Researcher: The target is a DinB family protein from Flexistipes, possibly one domain of it: MKEVLILMAQYNLETDDEMMNIVYQIPDEKFFGEVGVYYKSLHGILNHIILVNLLWMRRITKQFNEFSEVTHKYKGIDFAGLKNIVFTEKVDLKANLLDTDKDLKEICDKMGSNTLIKSLNYKNTKGEERSKVMWHVFMHIFNHATHHRGQISALLDQFNMDNDYSNLIWKV

The starting minibinder is: NDDDDGDSEDSVRVLLRRLLRKLKKQLKKVLKKEKKNKGDSPEGRKRKRRLKRRRLILRGAIAAVEGYMPND

Computed backbone of the complex, before any changes:
Amino acid sequence: MKEVLILMAQYNLETDDEMMNIVYQIPDEKFFGEVGVYYKSLHGILNHIILVNLLWMRRITKQFNEFSEVTHKYKGIDFAGLKNIVFTEKVDLKANLLDTDKDLKEICDKMGSNTLIKSLNYKNTKGEERSKVMWHVFMHIFNHATHHRGQISALLDQFNMDNDYSNLIWKV
Amino acid sequence: NDDDDGDSEDSVRVLLRRLLRKLKKQLKKVLKKEKKNKGDSPEGRKRKRRLKRRRLILRGAIAAVEGYMPND
Repeated sequence: MKEVLILMAQYNLETDDEMMNIVYQIPDEKFFGEVGVYYKSLHGILNHIILVNLLWMRRITKQFNEFSEVTHKYKGIDFAGLKNIVFTEKVDLKANLLDTDKDLKEICDKMGSNTLIKSLNYKNTKGEERSKVMWHVFMHIFNHATHHRGQISALLDQFNMDNDYSNLIWKV
Repeated sequence: NDDDDGDSEDSVRVLLRRLLRKLKKQLKKVLKKEKKNKGDSPEGRKRKRRLKRRRLILRGAIAAVEGYMPND
């Protein structure tokens, strides 16, 4: 179980790094240009991935002190401070995406076997109480990232930029 | 009484609603500035490009927040 999370965390970090090296080369007019997707643009999709990662890290660090050396910075995120949540420059987007990926990987490396099966308790954005097993939470974070990398890959194809983020099997 | 301890929870819901309100307020300001910017000078064209970039960033950020909230 822990080994699966460690693999997914490493794959997530490496694949996001590869993706951002390509995305970094895209001109601003394509990067911010609105395409026919819900999130408006490549920028919108990337900012959404980072936002989701930040929110889960905040939930995790508020309940689990085991990771506080890594995650304490997520506890006090000022969501009203736009520059902490809305990243406007590619360099900031890359840095924040990879920083959250590295921290997720470090949590998976350090996580005790008992913590994997504990419940994370939180209120969702509808105000409903939720209790989710910790290893399910991490699988959700990685699956969410994989889903959106697929959306970005399709946009990169439309921009005639070679990419492949589908082959976890090549990394094992 | 003047304490509202039952509603002092800094839940993700409260934080995202505040963020969304702030983003929409900033977008409204940018749209106003775009309407006022009629200049064809090099400075006016540069300001127009900067305002367009900021509008696109804010629209993407709003979508990022709104896409999360109903699916949590």

Modeller: All structures and binding changes here are computed predictions, not laboratory measurements.

Researcher: The first round is D to E at position 4, a binder loop residue with no lasting target contact. Would it beat the starting design?

Modeller: Probably not; they'd be even. E4 makes no lasting contact either, so the starting design remains the current lead.

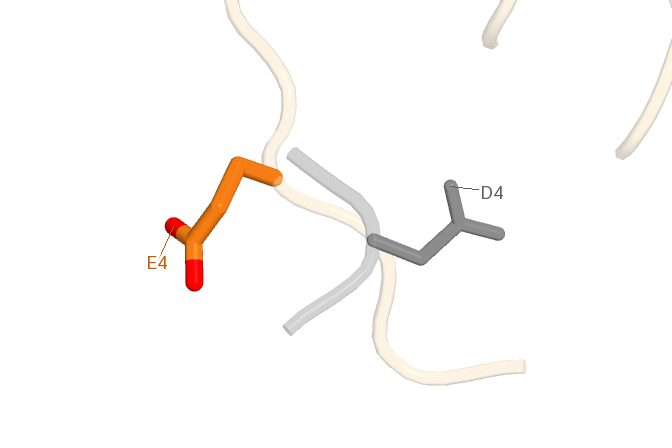
D to E at position 4, with no target residue near enough to draw; close-ups show old side chains gray, new ones orange and target residues blue. Only one of the repeated predictions is pictured each time, with dashes for its possible hydrogen bonds; only those that persist from model to model count as bonds in the text.

Researcher: What is the net effect of A to V at position 63, in helix 2, where the alanine rests against target Y39?

Modeller: A predicted loss in binding. Valine touches target Y39 and K40, but binder M69 stops packing against target T125. The extra bulk may nudge the helix.

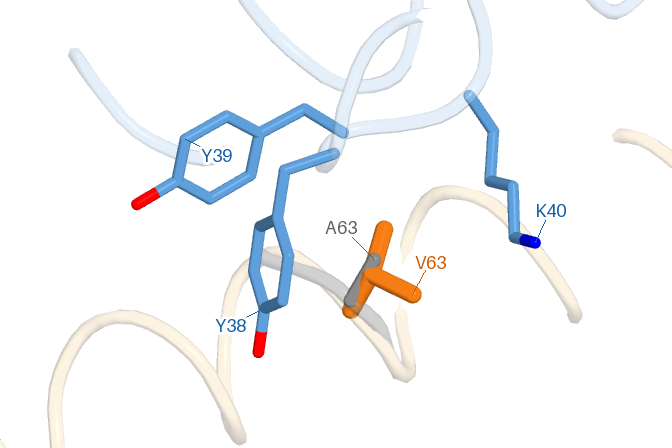
A to V at position 63, beside target Y38, Y39 and K40.

Researcher: Characterise G to T at position 67, where the glycine grazes target Y38, Y39 and H48.

Modeller: Severely impaired binding is predicted. Threonine presses against both tyrosines and binder Y68 gains a backbone hydrogen bond to target T125, but binder M69 loses its packing there. The helix probably sits too close for a branched side chain.

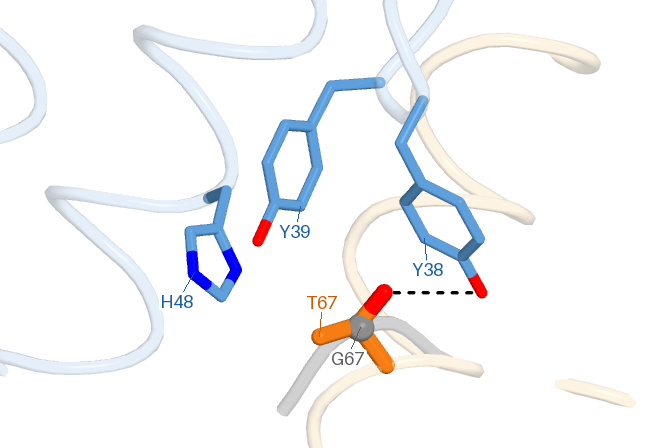
G to T at position 67, beside target Y38, Y39 and H48.

Researcher: Take D to S at position 10, I to F at 57 and E to M at 66. D10 forms salt bridges with target R58 and K62, I57 contacts target F32, H43 and T88, and E66 brushes target Y38. Would this beat the current lead?

Modeller: Probably not; it would fall far short. The binder cannot be placed reliably. Lost charge pairing or crowding by phenylalanine could be responsible, but the substitutions can't be separated.

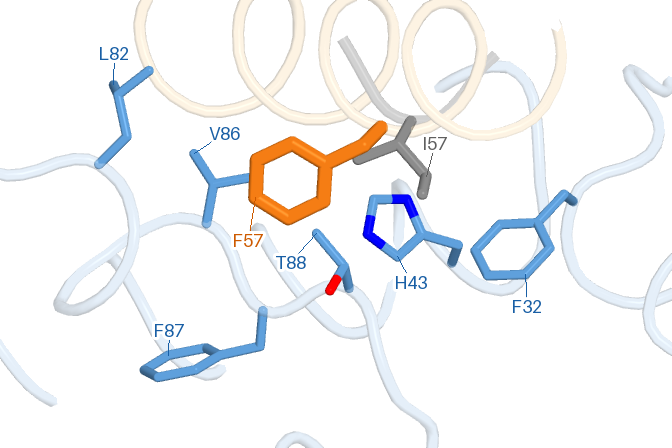
I to F at position 57, overlaid on the earlier pose near target F32, H43 and T88.

Researcher: What is the net effect of R to W at position 59, M to D at 69 and D to R at 72? Binder R59 pairs with target E34, near the like-charged K40. M69 contacts target T125, while D72 pairs with target R59 and hydrogen-bonds to N124 and T125.

Modeller: A predicted loss. Tryptophan lies against target E34 and K40, while D69 and R72 keep only backbone hydrogen bonds, to target T125 and R59 respectively. Losing two salt bridges plausibly contributes.

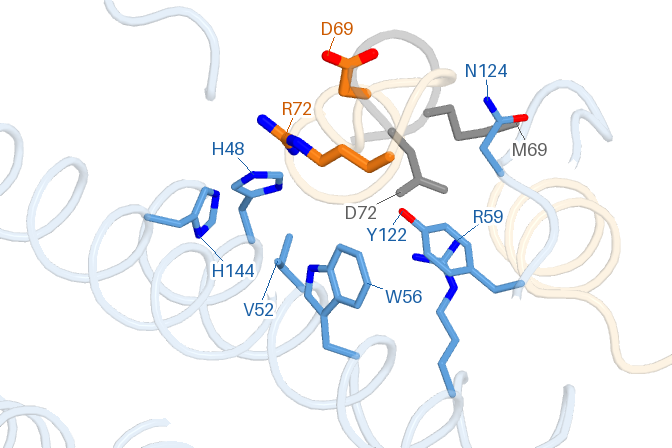
D to R at position 72 and M to D at 69, near target R59, Y122 and N124.

Researcher: Characterise L to Q at position 15, Q to R at 26 and D to G at 40. In helix 1, L15 contacts target R58 and F79, and Q26 skims target L82. Loop residue D40 has no regular partner.

Modeller: Improved binding is predicted, and this becomes the current lead. Q15 hydrogen-bonds to the target's F79 backbone and touches A80, R26 lies against target L82, and G40 stays free. Binder V12 and L16 also gain target F79, and binder R18 gains A80. Helix 1 seems better seated on this loop, though no single substitution can take the credit.

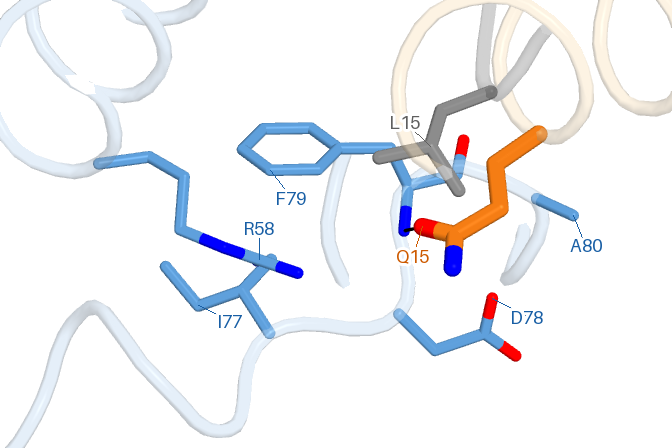
L to Q at position 15, near target R58, F79 and A80.

Researcher: Consider D to H at position 10, R to E at 53 and Y to V at 68. D10 now pairs with target K123. R53 pairs with target D28 and E89 and touches F32. Y68 contacts target V52, L55 and T125 and hydrogen-bonds to its R59. Would this variant come out ahead?

Modeller: Probably not; it would fall far behind, with no dependable pose. Glutamate facing two target acids is a plausible cause, but it isn't isolated.

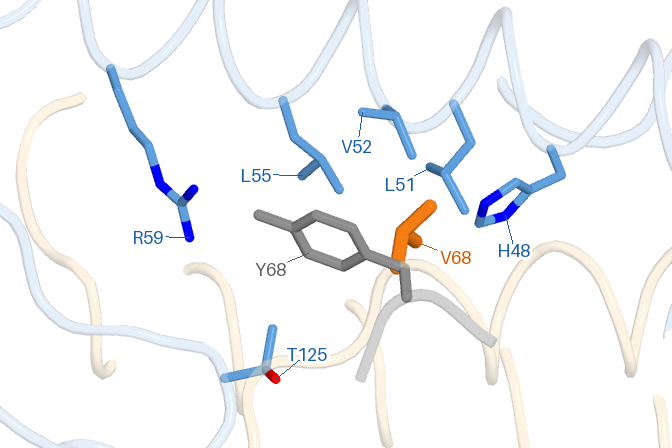
Y to V at position 68, overlaid on the earlier pose near target V52, L55, R59 and T125.

Researcher: What is the net effect of R to Y at position 13, G to V at 60 and M to H at 69? R13 lies along target T125 and K126, G60 lightly meets target Y39, K40, H43 and G44, and M69 contacts target T125.

Modeller: A large predicted loss, with the binder's placement uncertain. Valine may not fit where glycine approaches so closely, though the other two could contribute.

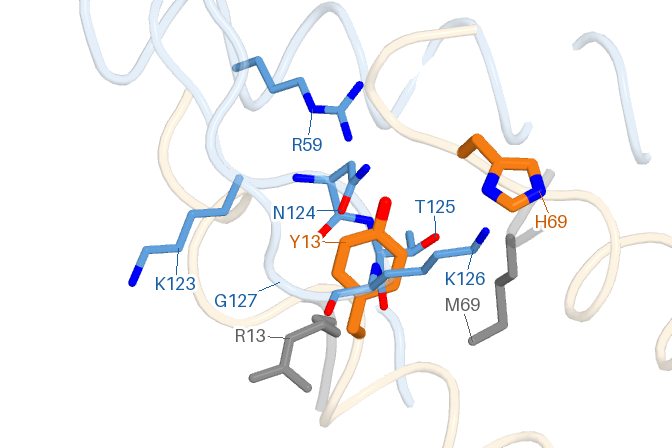
R to Y at position 13 and M to H at 69, overlaid on the earlier pose near target T125 and K126.

Researcher: Characterise V to F at position 12, L to V at 16 and M to S at 69. On the target, V12 touches F79, L16 touches L55 and F79, and M69 touches T125.

Modeller: Impaired binding is expected. F12 reaches target L55, R58 and F79, but V16 and S69 lose contact, and binder Q15 and R18 stop packing against target A80. The shorter side chains may give up more than the ring adds.

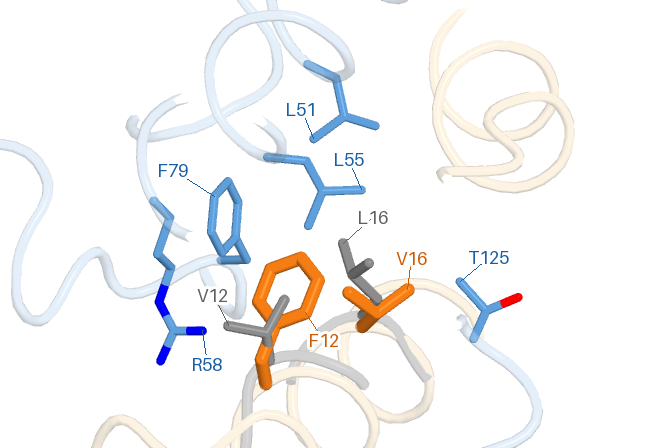
V to F at position 12 and L to V at 16, near target L55, R58 and F79.

Researcher: Would E to D at position 9 beat the current lead? This loop glutamate pairs with target R59 and touches Y122 and K123.

Modeller: Probably not; they'd be level. Aspartate loses the salt bridge, keeps target Y122 and hydrogen-bonds to the K123 backbone. That bridge appears dispensable.

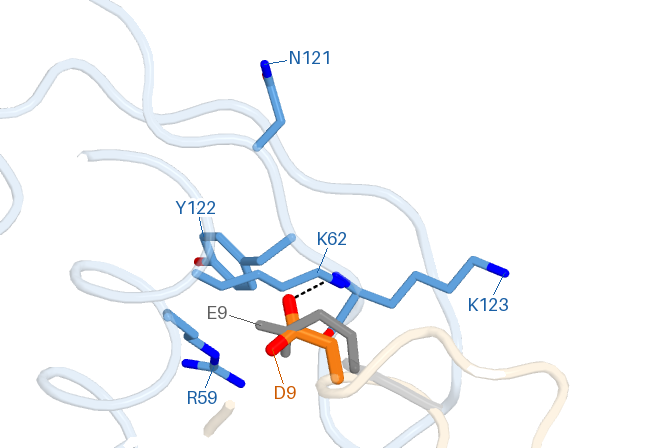
E to D at position 9, near target R59, Y122 and K123.

Researcher: What is the net effect of A to E at position 63, where alanine now contacts target Y38 and Y39?

Modeller: A large predicted loss. Glutamate only skims target Y39, K40 and S41. Binder L23, R26 and R59 lose packing against target V86, L82 and E34 respectively. As with valine, a larger residue seems to unsettle the fit, and charge may add to the cost.

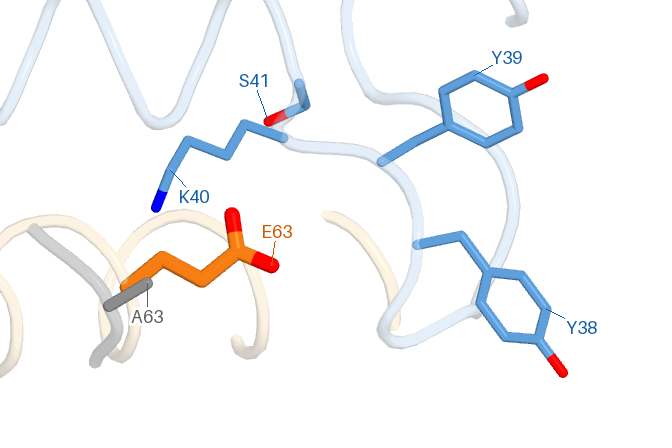
A to E at position 63, beside target Y38, Y39, K40 and S41.

Researcher: Characterise E to P at position 9, replacing the glutamate that meets target R59, Y122 and K123.

Modeller: Essentially unchanged binding is predicted. Proline holds no lasting contact, suggesting this position contributes little. The current lead stays.

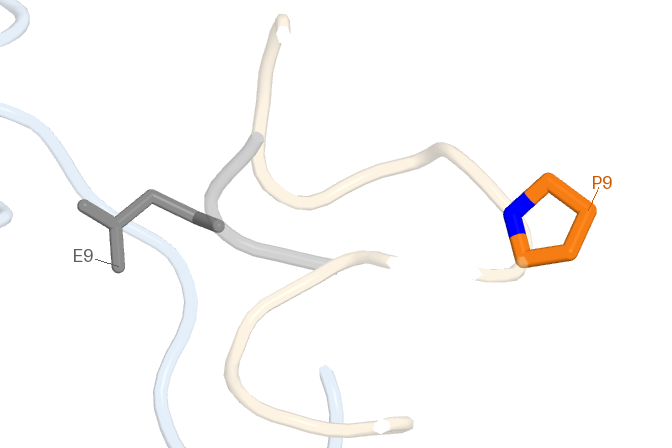
E to P at position 9, with no target residue near enough to draw.

Researcher: Take D to Y at position 10, L to R at 19 and Y to M at 68. On the target, D10 pairs with K123, L19 contacts A80, L82 and I85, and Y68 meets V52, L55, R59 and T125. Would this beat the current lead?

Modeller: Probably not; it would fall well short. The binder shifts, and Y10 has no partner. M68 meets target L51, L55 and T125. R19 keeps target A80 and hydrogen-bonds to the L82 backbone, but binder L23 and R26 lose L82. Charge on that hydrophobic patch may be part of the problem.

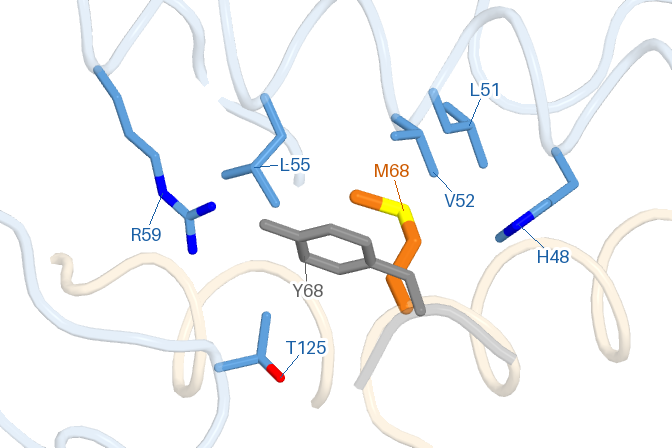
Y to M at position 68, near target L51, L55 and T125.

Researcher: What is the net effect of V to L at position 12, R to Y at 53 and A to I at 63? On the target, V12 touches F79, R53 meets D28, E89 and F32, and A63 touches Y38 and Y39.

Modeller: A large predicted loss, without a trustworthy pose. Crowding at 63 would fit earlier rounds, and removing the arginine's charge could also matter.

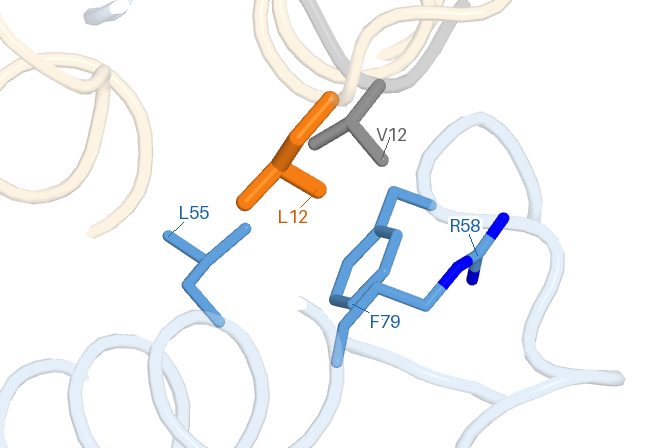
V to L at position 12, overlaid on the earlier pose near target L55, R58 and F79.

Researcher: Characterise Y to V at position 68 alone, replacing the tyrosine that meets target V52, L55, R59 and T125.

Modeller: Improved binding is predicted, making this the current lead. Valine contacts target L51 and forms a backbone hydrogen bond to T125. A compact hydrophobic residue may let the helix settle, though the contacts don't fully explain the gain. Round seven's loss therefore probably involved its substitutions at 10 or 53.

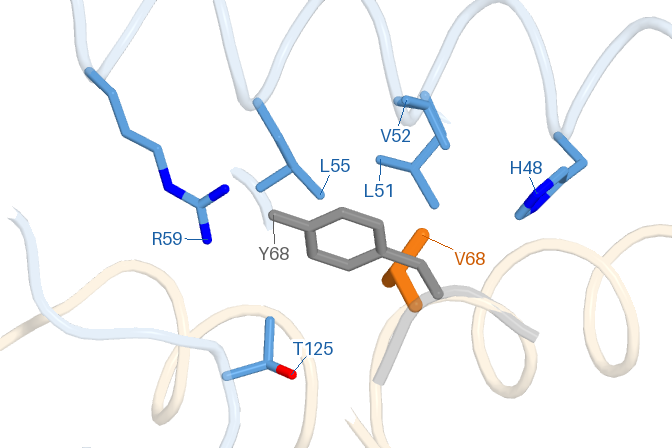
Y to V at position 68, near target L51, L55, R59 and T125.

Researcher: Would I to A at position 57 beat the current lead? The isoleucine contacts target F32, H43 and T88.

Modeller: Probably not; they'd be even. Alanine keeps only F32, while binder R53 packs against target D28. The extra reach seems unnecessary, and isoleucine stays.

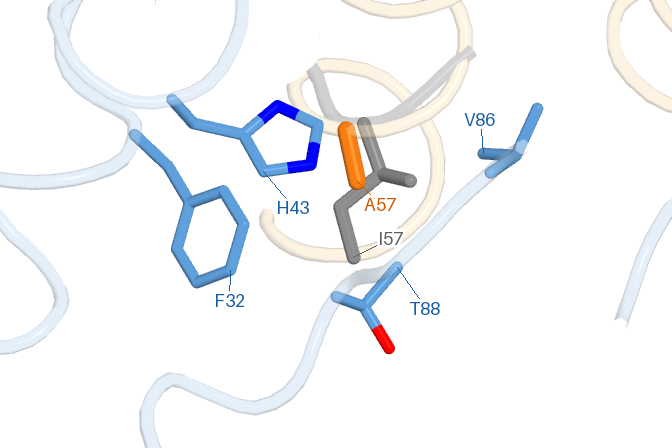
I to A at position 57, near target F32, H43 and T88.

Researcher: Which design is best overall?

Modeller: The one carrying L to Q at position 15, Q to R at 26, D to G at 40 and Y to V at 68. It has a confidently modelled interface and is predicted to bind better than the start: NDDDDGDSEDSVRVQLRRLLRKLKKRLKKVLKKEKKNKGGSPEGRKRKRRLKRRRLILRGAIAAVEGVMPND

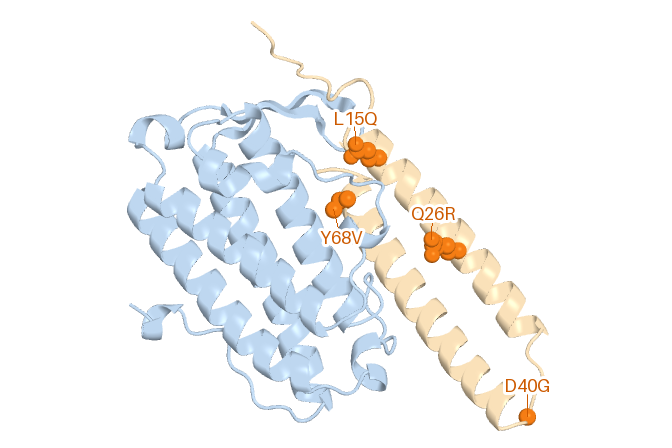
The final complex, target pale blue and binder pale orange, with side chains that differ from the start as orange spheres.

Researcher: What does this target want from a binder?

Modeller: The predictions favor helix 1 covering target F79, A80, L82 and I85, with hydrophobic V12, L16, L19 and L23, Q15 bonding to the target backbone, and R26 alongside. Helix 2 needs small residues against target Y38, Y39 and H48, especially A63 and G67, with G60 and A64 probably similar. Compact V68 suits target L51.

They also favor keeping binder R53, R59 and D72 opposite target D28, E34 and R59 respectively, and retaining D10 and M69, although these were only changed in combinations. Positions 4, 9 and 57 tolerate their single substitutions. The clearest thing to avoid is added bulk at 63 or 67; charge at 19 and charge reversal at 53 or 72 are suspect too.